# Side-chain swaps in a minibinder against Immunity protein 51

The target was Immunity protein 51 from Pseudomonadota, or possibly one domain of it.

Target sequence: MAISLFCYSSHAAEDVEGILDLLSVRHREFFAGKFLLSSVDDLEGAATCSDSISLEIALEHGMRASCFFLIYLNDKSAAGLLPKVETIIKNALGDSNVLILFNNEERR

The starting binder was a helical miniprotein of 92 residues: HSISLEEFRKIAEEAIERTARRLPEEDRERFRADALEKMEELLRKNRESGEIDLEEDLREFAEYLMARNPPGYAFLFYHEVMIVYGKRKAQQ

Computed backbone of the complex, before any changes:
Amino acid sequence: MAISLFCYSSHAAEDVEGILDLLSVRHREFFAGKFLLSSVDDLEGAATCSDSISLEIALEHGMRASCFFLIYLNDKSAAGLLPKVETIIKNALGDSNVLILFNNEERR
Amino acid sequence: HSISLEEFRKIAEEAIERTARRLPEEDRERFRADALEKMEELLRKNRESGEIDLEEDLREFAEYLMARNPPGYAFLFYHEVMIVYGKRKAQQ
């Protein structure tokens, strides 16, 4: 079974993309081979049905999201490091501006 | 959700590159090769209809990638396809 973190944010997609680029460089050795970060999907305007579903999921958990991205666990042996990934993301985006759902279901 | 062969090629080529850049360096060229080969196969398969089905054909694409790569590469690719598709649709 694939393990991923769905990360929704109230920040603008462009701002989040820039922050993730910086985190990818800063934490390159930590992420390398273990975690894959996706591009940021801009949910403003809800261009697709998938965007509308993402907005609804985030809203069900209390956030009006502007964007989201995925962090995929590429090496299952690194599953114990997920809390550290979550902390890195929350520190970078702000606890109140990011909603992290384990496999798009469990709030972390 | 069907799109023309020309549109699919543009979306897929961009999504392949966007995905490859996010993979471990040692896997990038193999992923590109696998994904480009499958893209061409889907284009040939659907030559007569002139359309790609974003549900059925992308599922076949993802299954092909998962058979040759860690599953996450296929999930990441799907995510990037939907981003590129969404951007292009918003421009229409």
């Amino acid at each position: 079974m694939a393990i991923s973190l769905f990360c929704y944010s109230s920040h603008a997609a462009e701002d989040v993309e820039g922050i993730l680029d910086l985190l990818s460089v800063r934490h390159r050795e930590f992420f390398a081979g273990k975690f894959l970060l996706s591009s940021v999907d801009d949910l403003e305007g809800a261009a697709t049905c998938s965007d509308s579903i993402s907005l609804e999921i985030a809203l069900e958990h209390g956030m009006r999201a502007s964007c989201f991205f995925l962090i995929y666990l590429n090496d299952k042996s690194a599953a114990g490091l997920l809390p550290k990934v979550e902390t890195i993301i929350k520190n970078a985006l702000g606890d109140s501006n990011v909603l992290i759902l384990f496999n798009n279901e469990e709030r972390r | 959700h069907s799109i023309s062969l020309e549109e699919f090629r543009k979306i897929a080529e961009e999504a392949i590159e966007r995905t490859a850049r996010r993979l471990p360096e040692e896997d990038r060229e193999r992923f590109r090769a696998d994904a480009l080969e499958k893209m061409e196969e889907l284009l040939r398969k659907n030559r007569e209809s002139g359309e790609i089905d974003l549900e059925e054909d992308l599922r076949e694409f993802a299954e092909y990638l998962m058979a040759r790569n860690p599953p996450g590469y296929a999930f990441l690719f799907y995510h990037e396809v939907m981003i590129v598709y969404g951007k292009r649709k918003a421009q229409q």

The site centered on the target's strand residues L36, L37, F68, L70 and Y72 and the polar loop from S38 to D41, with the N-terminus and N74 at its edge. The binder presented its fourth helix to this surface, while R18 and R22 reached target S39 from the first helix. All structures were computed, and every verdict on binding came from a predicted rating of the interface, with nothing measured.

## Round 1: G72A

Binder G72, early in helix 4, made a backbone hydrogen bond to target Y72. Alanine gave a predicted gain and became the incumbent. Its methyl only grazed target L36, Y72, L73 and N74, but target Y72 gained a backbone hydrogen bond from binder F75 and packing from L76. Alanine favors helices more than glycine does and may have steadied this turn.

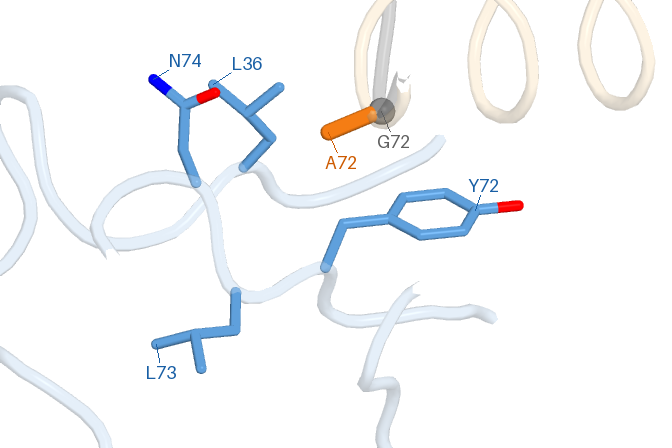
G72A beside target L36, Y72, L73 and N74, with the old side chain in gray, the new one in orange and target residues in blue. In every panel, a dashed line is a polar contact in that particular model; the text counts only contacts that most of the models share.

## Round 2: E80F

Phenylalanine replaced binder E80, which hydrogen-bonded to both the backbone and side chain of target S39. Predicted binding was greatly reduced. The variant could not be placed reliably, but a ring would be unable to make either bond.

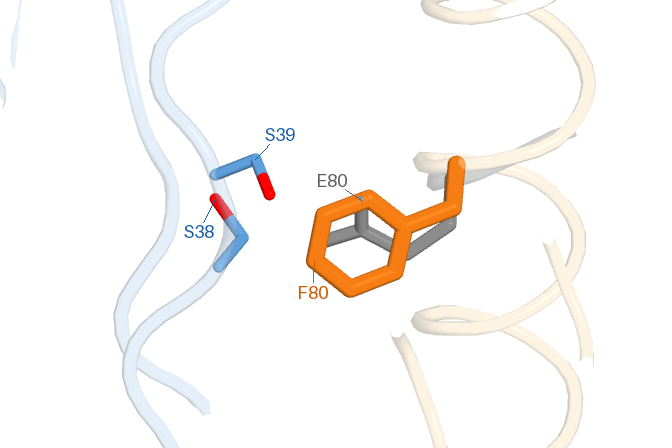
E80F laid onto the earlier pose, near target S38 and S39.

## Round 3: L76R

Binder L76, resting against target S38 and Y72, became arginine. This came out far behind in the prediction. No trustworthy pose emerged; a long, charged side chain probably suited this partly hydrophobic spot poorly.

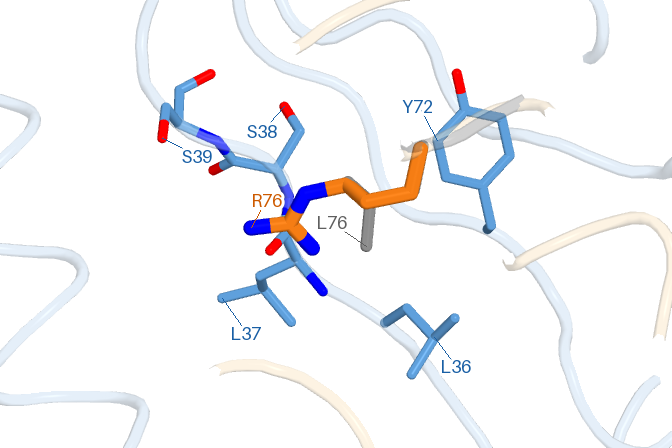
L76R superimposed on the earlier pose, with target L36, L37, S38, S39 and Y72.

## Round 4: L23I

L23, in a binder loop, lightly brushed target L36 and was swapped for isoleucine. Predicted binding was essentially unchanged, and the incumbent stayed. Isoleucine made the same marginal contact, so the branching apparently mattered little.

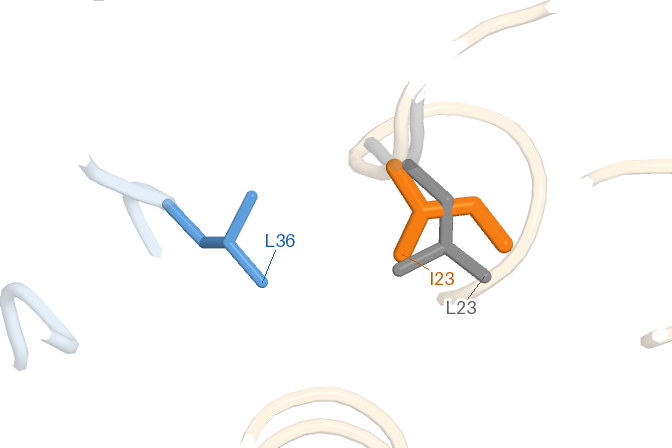
L23I beside target L36.

## Round 5: E80S

Serine shortened binder E80, the double hydrogen-bond partner of target S39. The result was a predicted loss. Serine bonded to the S39 side chain but not its backbone, and binder R18 and R22 lost their bonds to S39 as well. New salt bridges from helix 1 to target E17 and D21 apparently did not compensate.

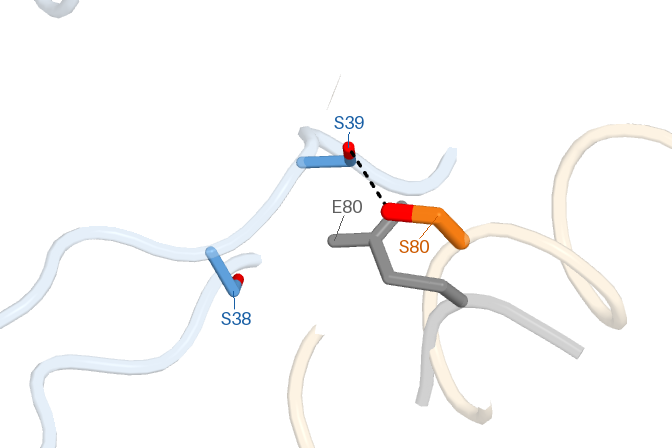
E80S with target S38 and S39.

## Round 6: E80Q

Glutamine kept the length of binder E80 opposite target S39 while removing its charge. By the model, the variant was much less likely to bind, and it had no dependable pose. With the other two swaps here, this suggested that S39 was best met by a carboxylate, whose two oxygens can accept bonds from a backbone amide and a hydroxyl.

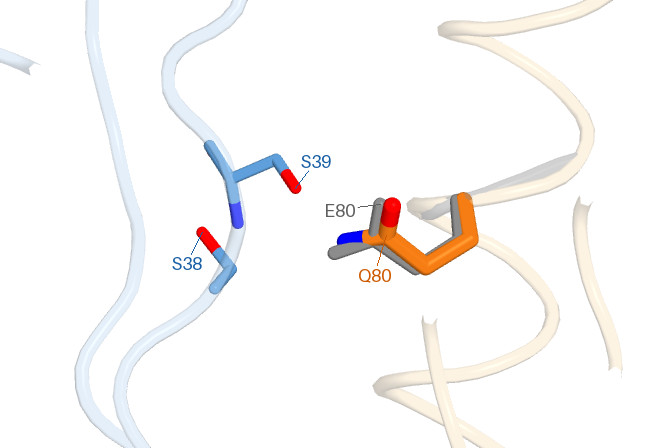
E80Q overlaid on the earlier pose, near target S38 and S39.

## Round 7: P70H

Histidine replaced P70, a binder loop residue that just reached target N74. The swap was computed to be unfavorable. Yet histidine lay against N74 and hydrogen-bonded to its backbone and side chain. The contacts did not explain the loss, though proline's rigidity may have mattered.

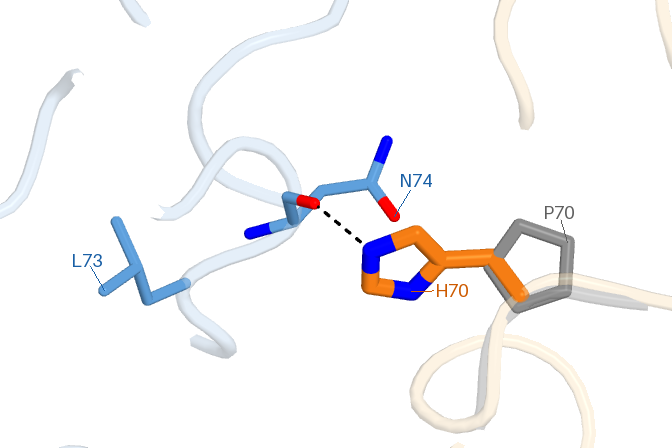
P70H near target L73 and N74.

## Round 8: Y73E

Binder Y73 leaned on target L36 from helix 4 and was changed to glutamate. Predicted binding was reduced. Glutamate hardly met L36, although binder L23 now packed there. A carboxylate was probably a poorer cover for leucine than the aromatic ring.

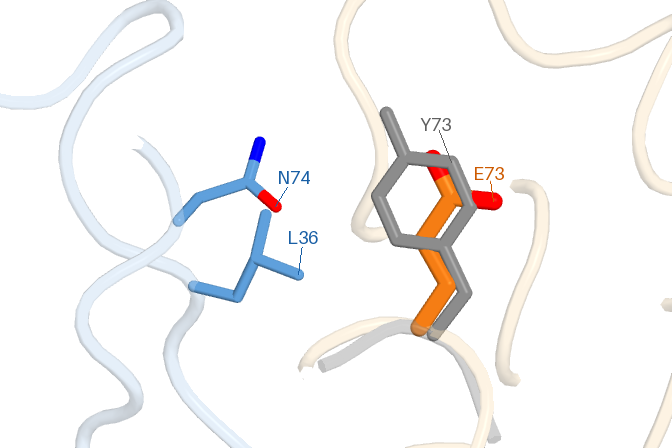
Y73E with target L36 and N74.

## Round 9: A72L

Leucine enlarged binder A72, which skimmed target L36, Y72, L73 and N74. A large predicted loss followed. Leucine pressed against target Y72 and N74, while binder F75 lost its backbone bond to Y72. The bulk may have held the helix off the strand.

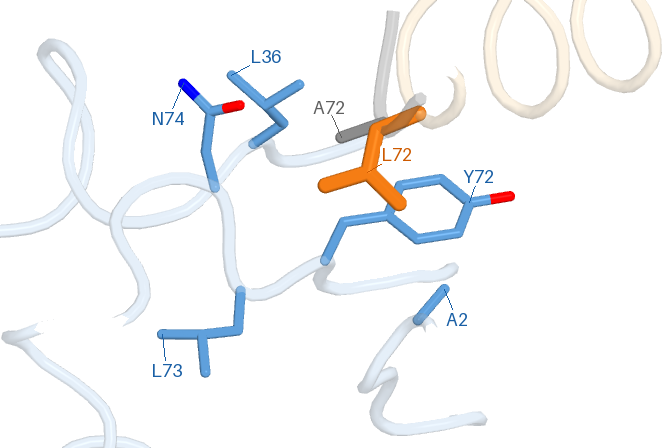
A72L among target A2, L36, Y72, L73 and N74.

## Round 10: A72N

The same lightly touching alanine next became asparagine. This came out about level in the prediction, so alanine stayed. Asparagine contacted target Y72 and bonded to the L73 backbone without costing the binder's F75 bond. The position seemed to tolerate a larger residue if that bond survived.

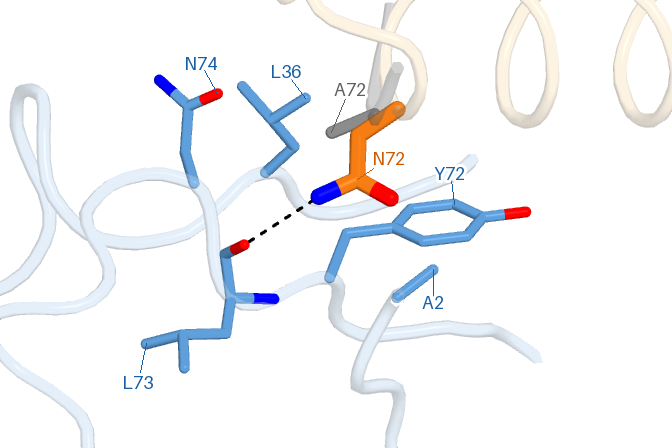
A72N among target A2, L36, Y72, L73 and N74.

## Round 11: I83V

Farther along helix 4, binder I83 sat against target S39 and D41 and was trimmed to valine. Predicted binding improved, and the swap joined G72A in the incumbent. Valine touched the same two residues, so the contacts offered no clear reason; perhaps the smaller group fitted the loop more easily.

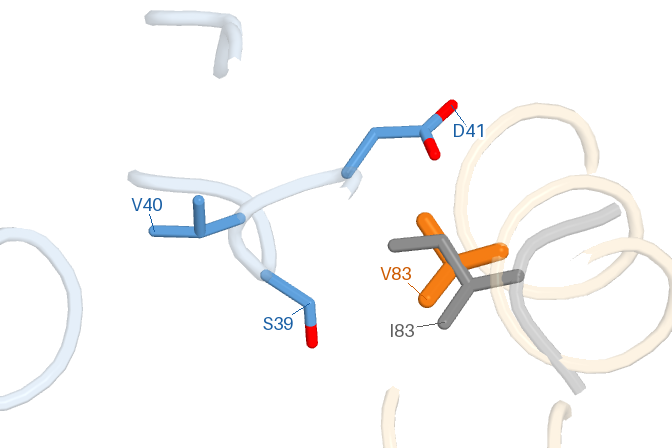
I83V beside target S39, V40 and D41.

## Round 12: F75D

Aspartate replaced binder F75, which lay against target A2 and Y72 and bonded to Y72 through its backbone. The variant came out ahead in the prediction and became the incumbent. Aspartate kept both Y72 interactions, touched target M1 and hydrogen-bonded to the A2 backbone. A carboxylate plausibly suited the backbone amide and any positive charge at the chain's N-terminus.

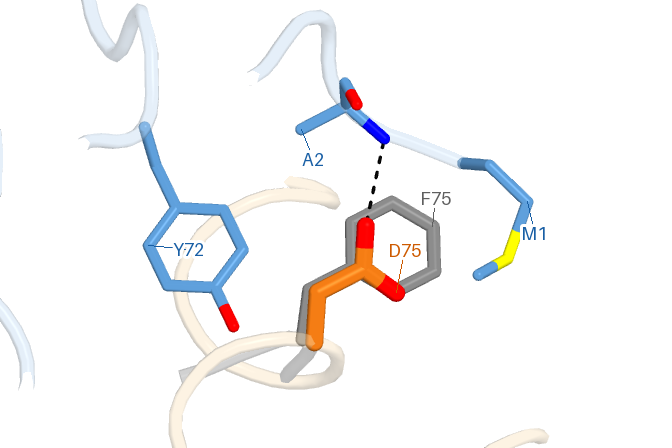
F75D with target M1, A2 and Y72.

## Round 13: D75V

The binder's new D75, engaging target M1, A2 and Y72, was changed to valine. This was computed to be strongly unfavorable. Only the packing against Y72 remained. Valine had neither aspartate's polar tip nor phenylalanine's reach, which may explain why it trailed both.

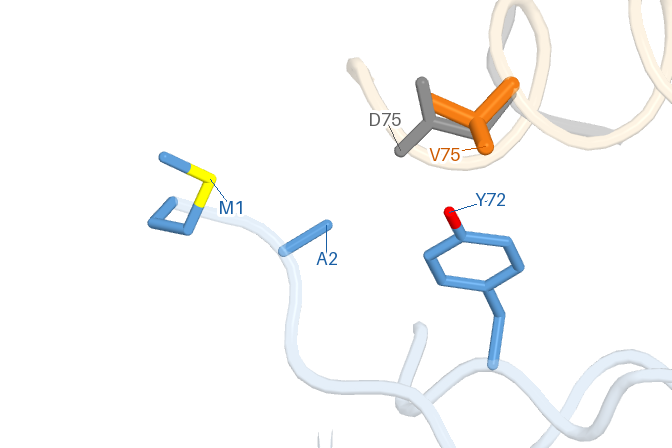
D75V with target M1, A2 and Y72.

## Round 14: H79R

Binder H79, in the middle of helix 4, nestled against target S38, F68 and L70 and hydrogen-bonded to S38 and the S39 backbone. Arginine brought a predicted loss. It retained F68 and L70 and formed a salt bridge with target D41, but gave up both of histidine's hydrogen bonds, which were apparently worth more.

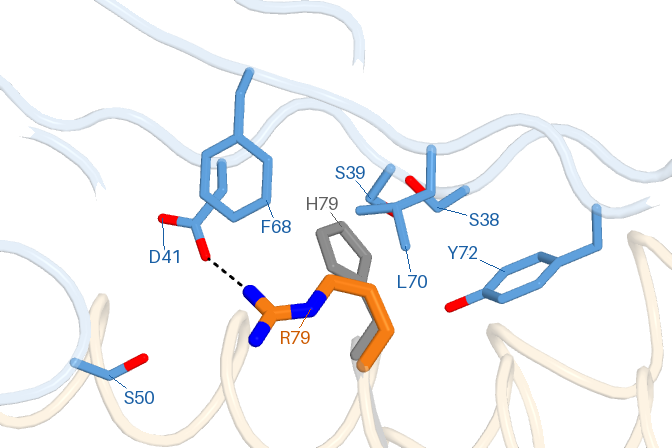
H79R amid target S38, S39, D41, S50, F68, L70 and Y72.

## Round 15: L76I

Binder L76, by now touching target L36, S38 and Y72, was swapped for its isomer. Predicted binding fell sharply. Isoleucine kept L36 and Y72 but missed S38, and binder V83 came away from target S39. Branching next to the backbone may have disturbed how the helix was seated.

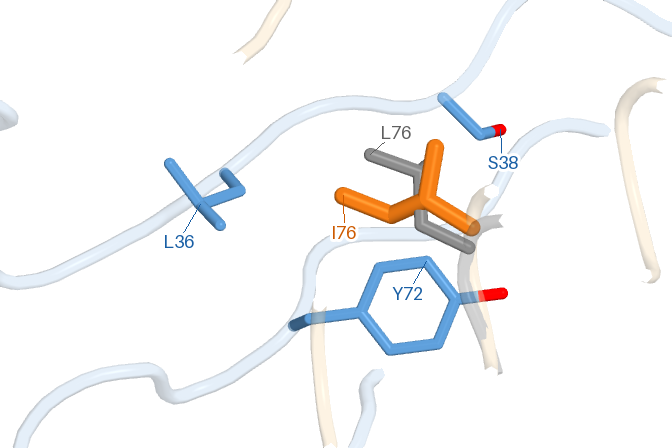
L76I against target L36, S38 and Y72.

## Round 16: H79I

Isoleucine replaced binder H79, which bridged the target's two serines and its F68 and L70. The model made this variant far less likely to bind. Packing against S38 and L70 survived, but F68 and both hydrogen bonds were lost, and binder D75 left target M1. The position seemed to need polar and nonpolar contacts together.

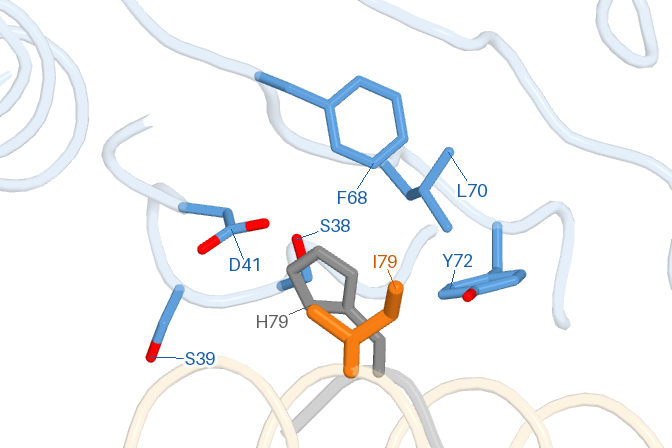
H79I amid target S38, S39, D41, F68, L70 and Y72.

## Round 17: L76M

Methionine took the place of binder L76 over target L36, S38 and Y72. The prediction hardly moved, and leucine was retained. The same S38 and S39 contacts vanished as with isoleucine, so those alone could not explain that earlier loss. Flexible methionine may have fitted more easily, and binder P71 and A72 gained packing against target A2 and Y72, respectively.

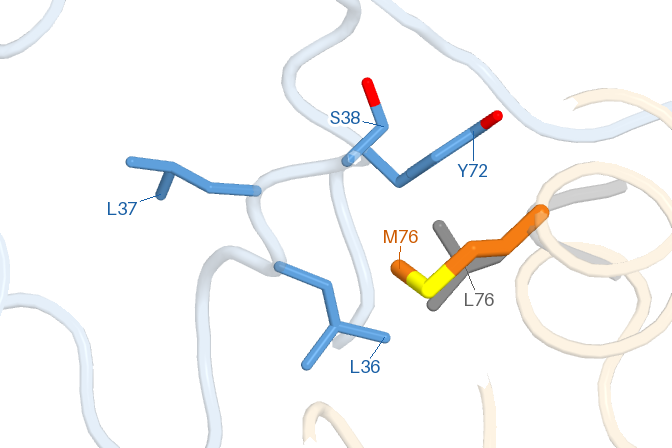
L76M against target L36, L37, S38 and Y72.

## Round 18: V83N

Binder V83, lying on target S39 and D41, became asparagine. The variant came out behind in the prediction. Asparagine bonded to target D41 and the V40 backbone, but binder H79 traded its bonds to S38 and S39 for one to D41, and R18 lost its bond to S39. The new polar contacts probably disrupted a better network.

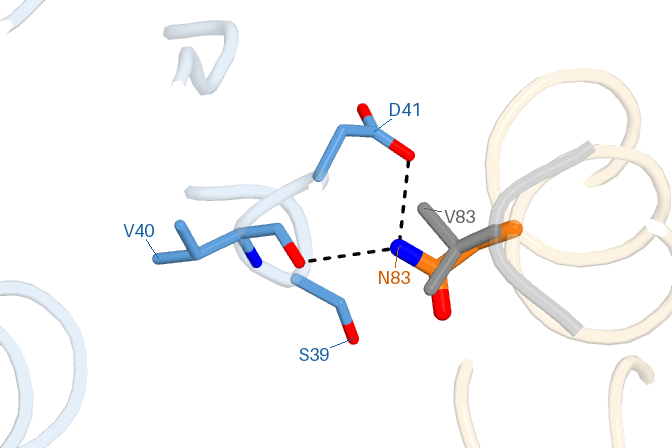
V83N beside target S39, V40 and D41.

## Round 19: A74G

Glycine replaced binder A74, a helix 4 residue with no persistent target contact. The swap was computed to be roughly neutral and was not kept. Glycine also stayed clear of the target, and the only new contact was between binder A72 and target Y72.

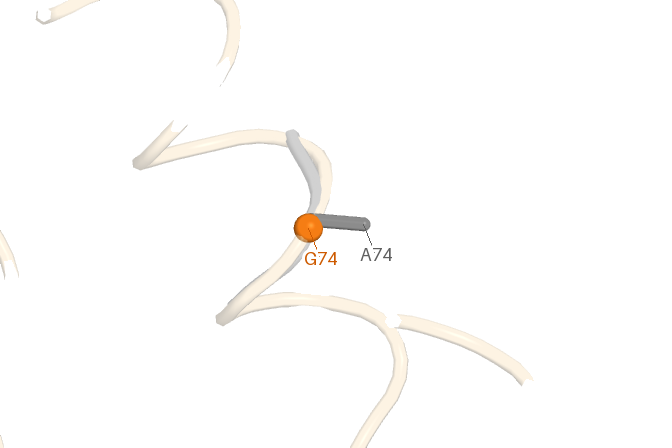
A74G, with no target residue near enough to be drawn.

## The final design: G72A+F75D+I83V

The best design carried G72A+F75D+I83V and came out far ahead of the start in the prediction, with a confidently modelled interface.

Final sequence: HSISLEEFRKIAEEAIERTARRLPEEDRERFRADALEKMEELLRKNRESGEIDLEEDLREFAEYLMARNPPAYADLFYHEVMVVYGKRKAQQ

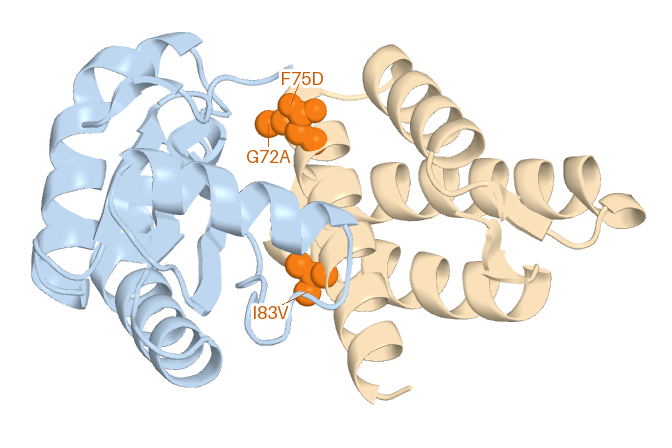
The whole final complex, with the target in pale blue, the binder in pale orange and the side chains of G72A+F75D+I83V as orange spheres.

## What this target wants from a binder

The predictions favored a helix that satisfied target S38 and S39 while covering the neighboring hydrophobic strands. On the binder, that meant histidine at 79 and glutamate at 80, supported by R18 and R22, together with leucine or methionine at 76 and tyrosine at 73 over target L36. Around this core, they favored alanine at 72 (with asparagine tolerated), aspartate at 75 facing the target's N-terminus, and compact valine at 83.

They disfavored removing the carboxylate at 80 or the proline at 70, and placing leucine at 72, glutamate at 73, valine at 75, or arginine or isoleucine at 76 or 79. Extra hydrogen bonds and salt bridges, such as those seen with asparagine at 83 or arginine at 79, were a poor trade in the predictions whenever they cost bonds to the target's two serines.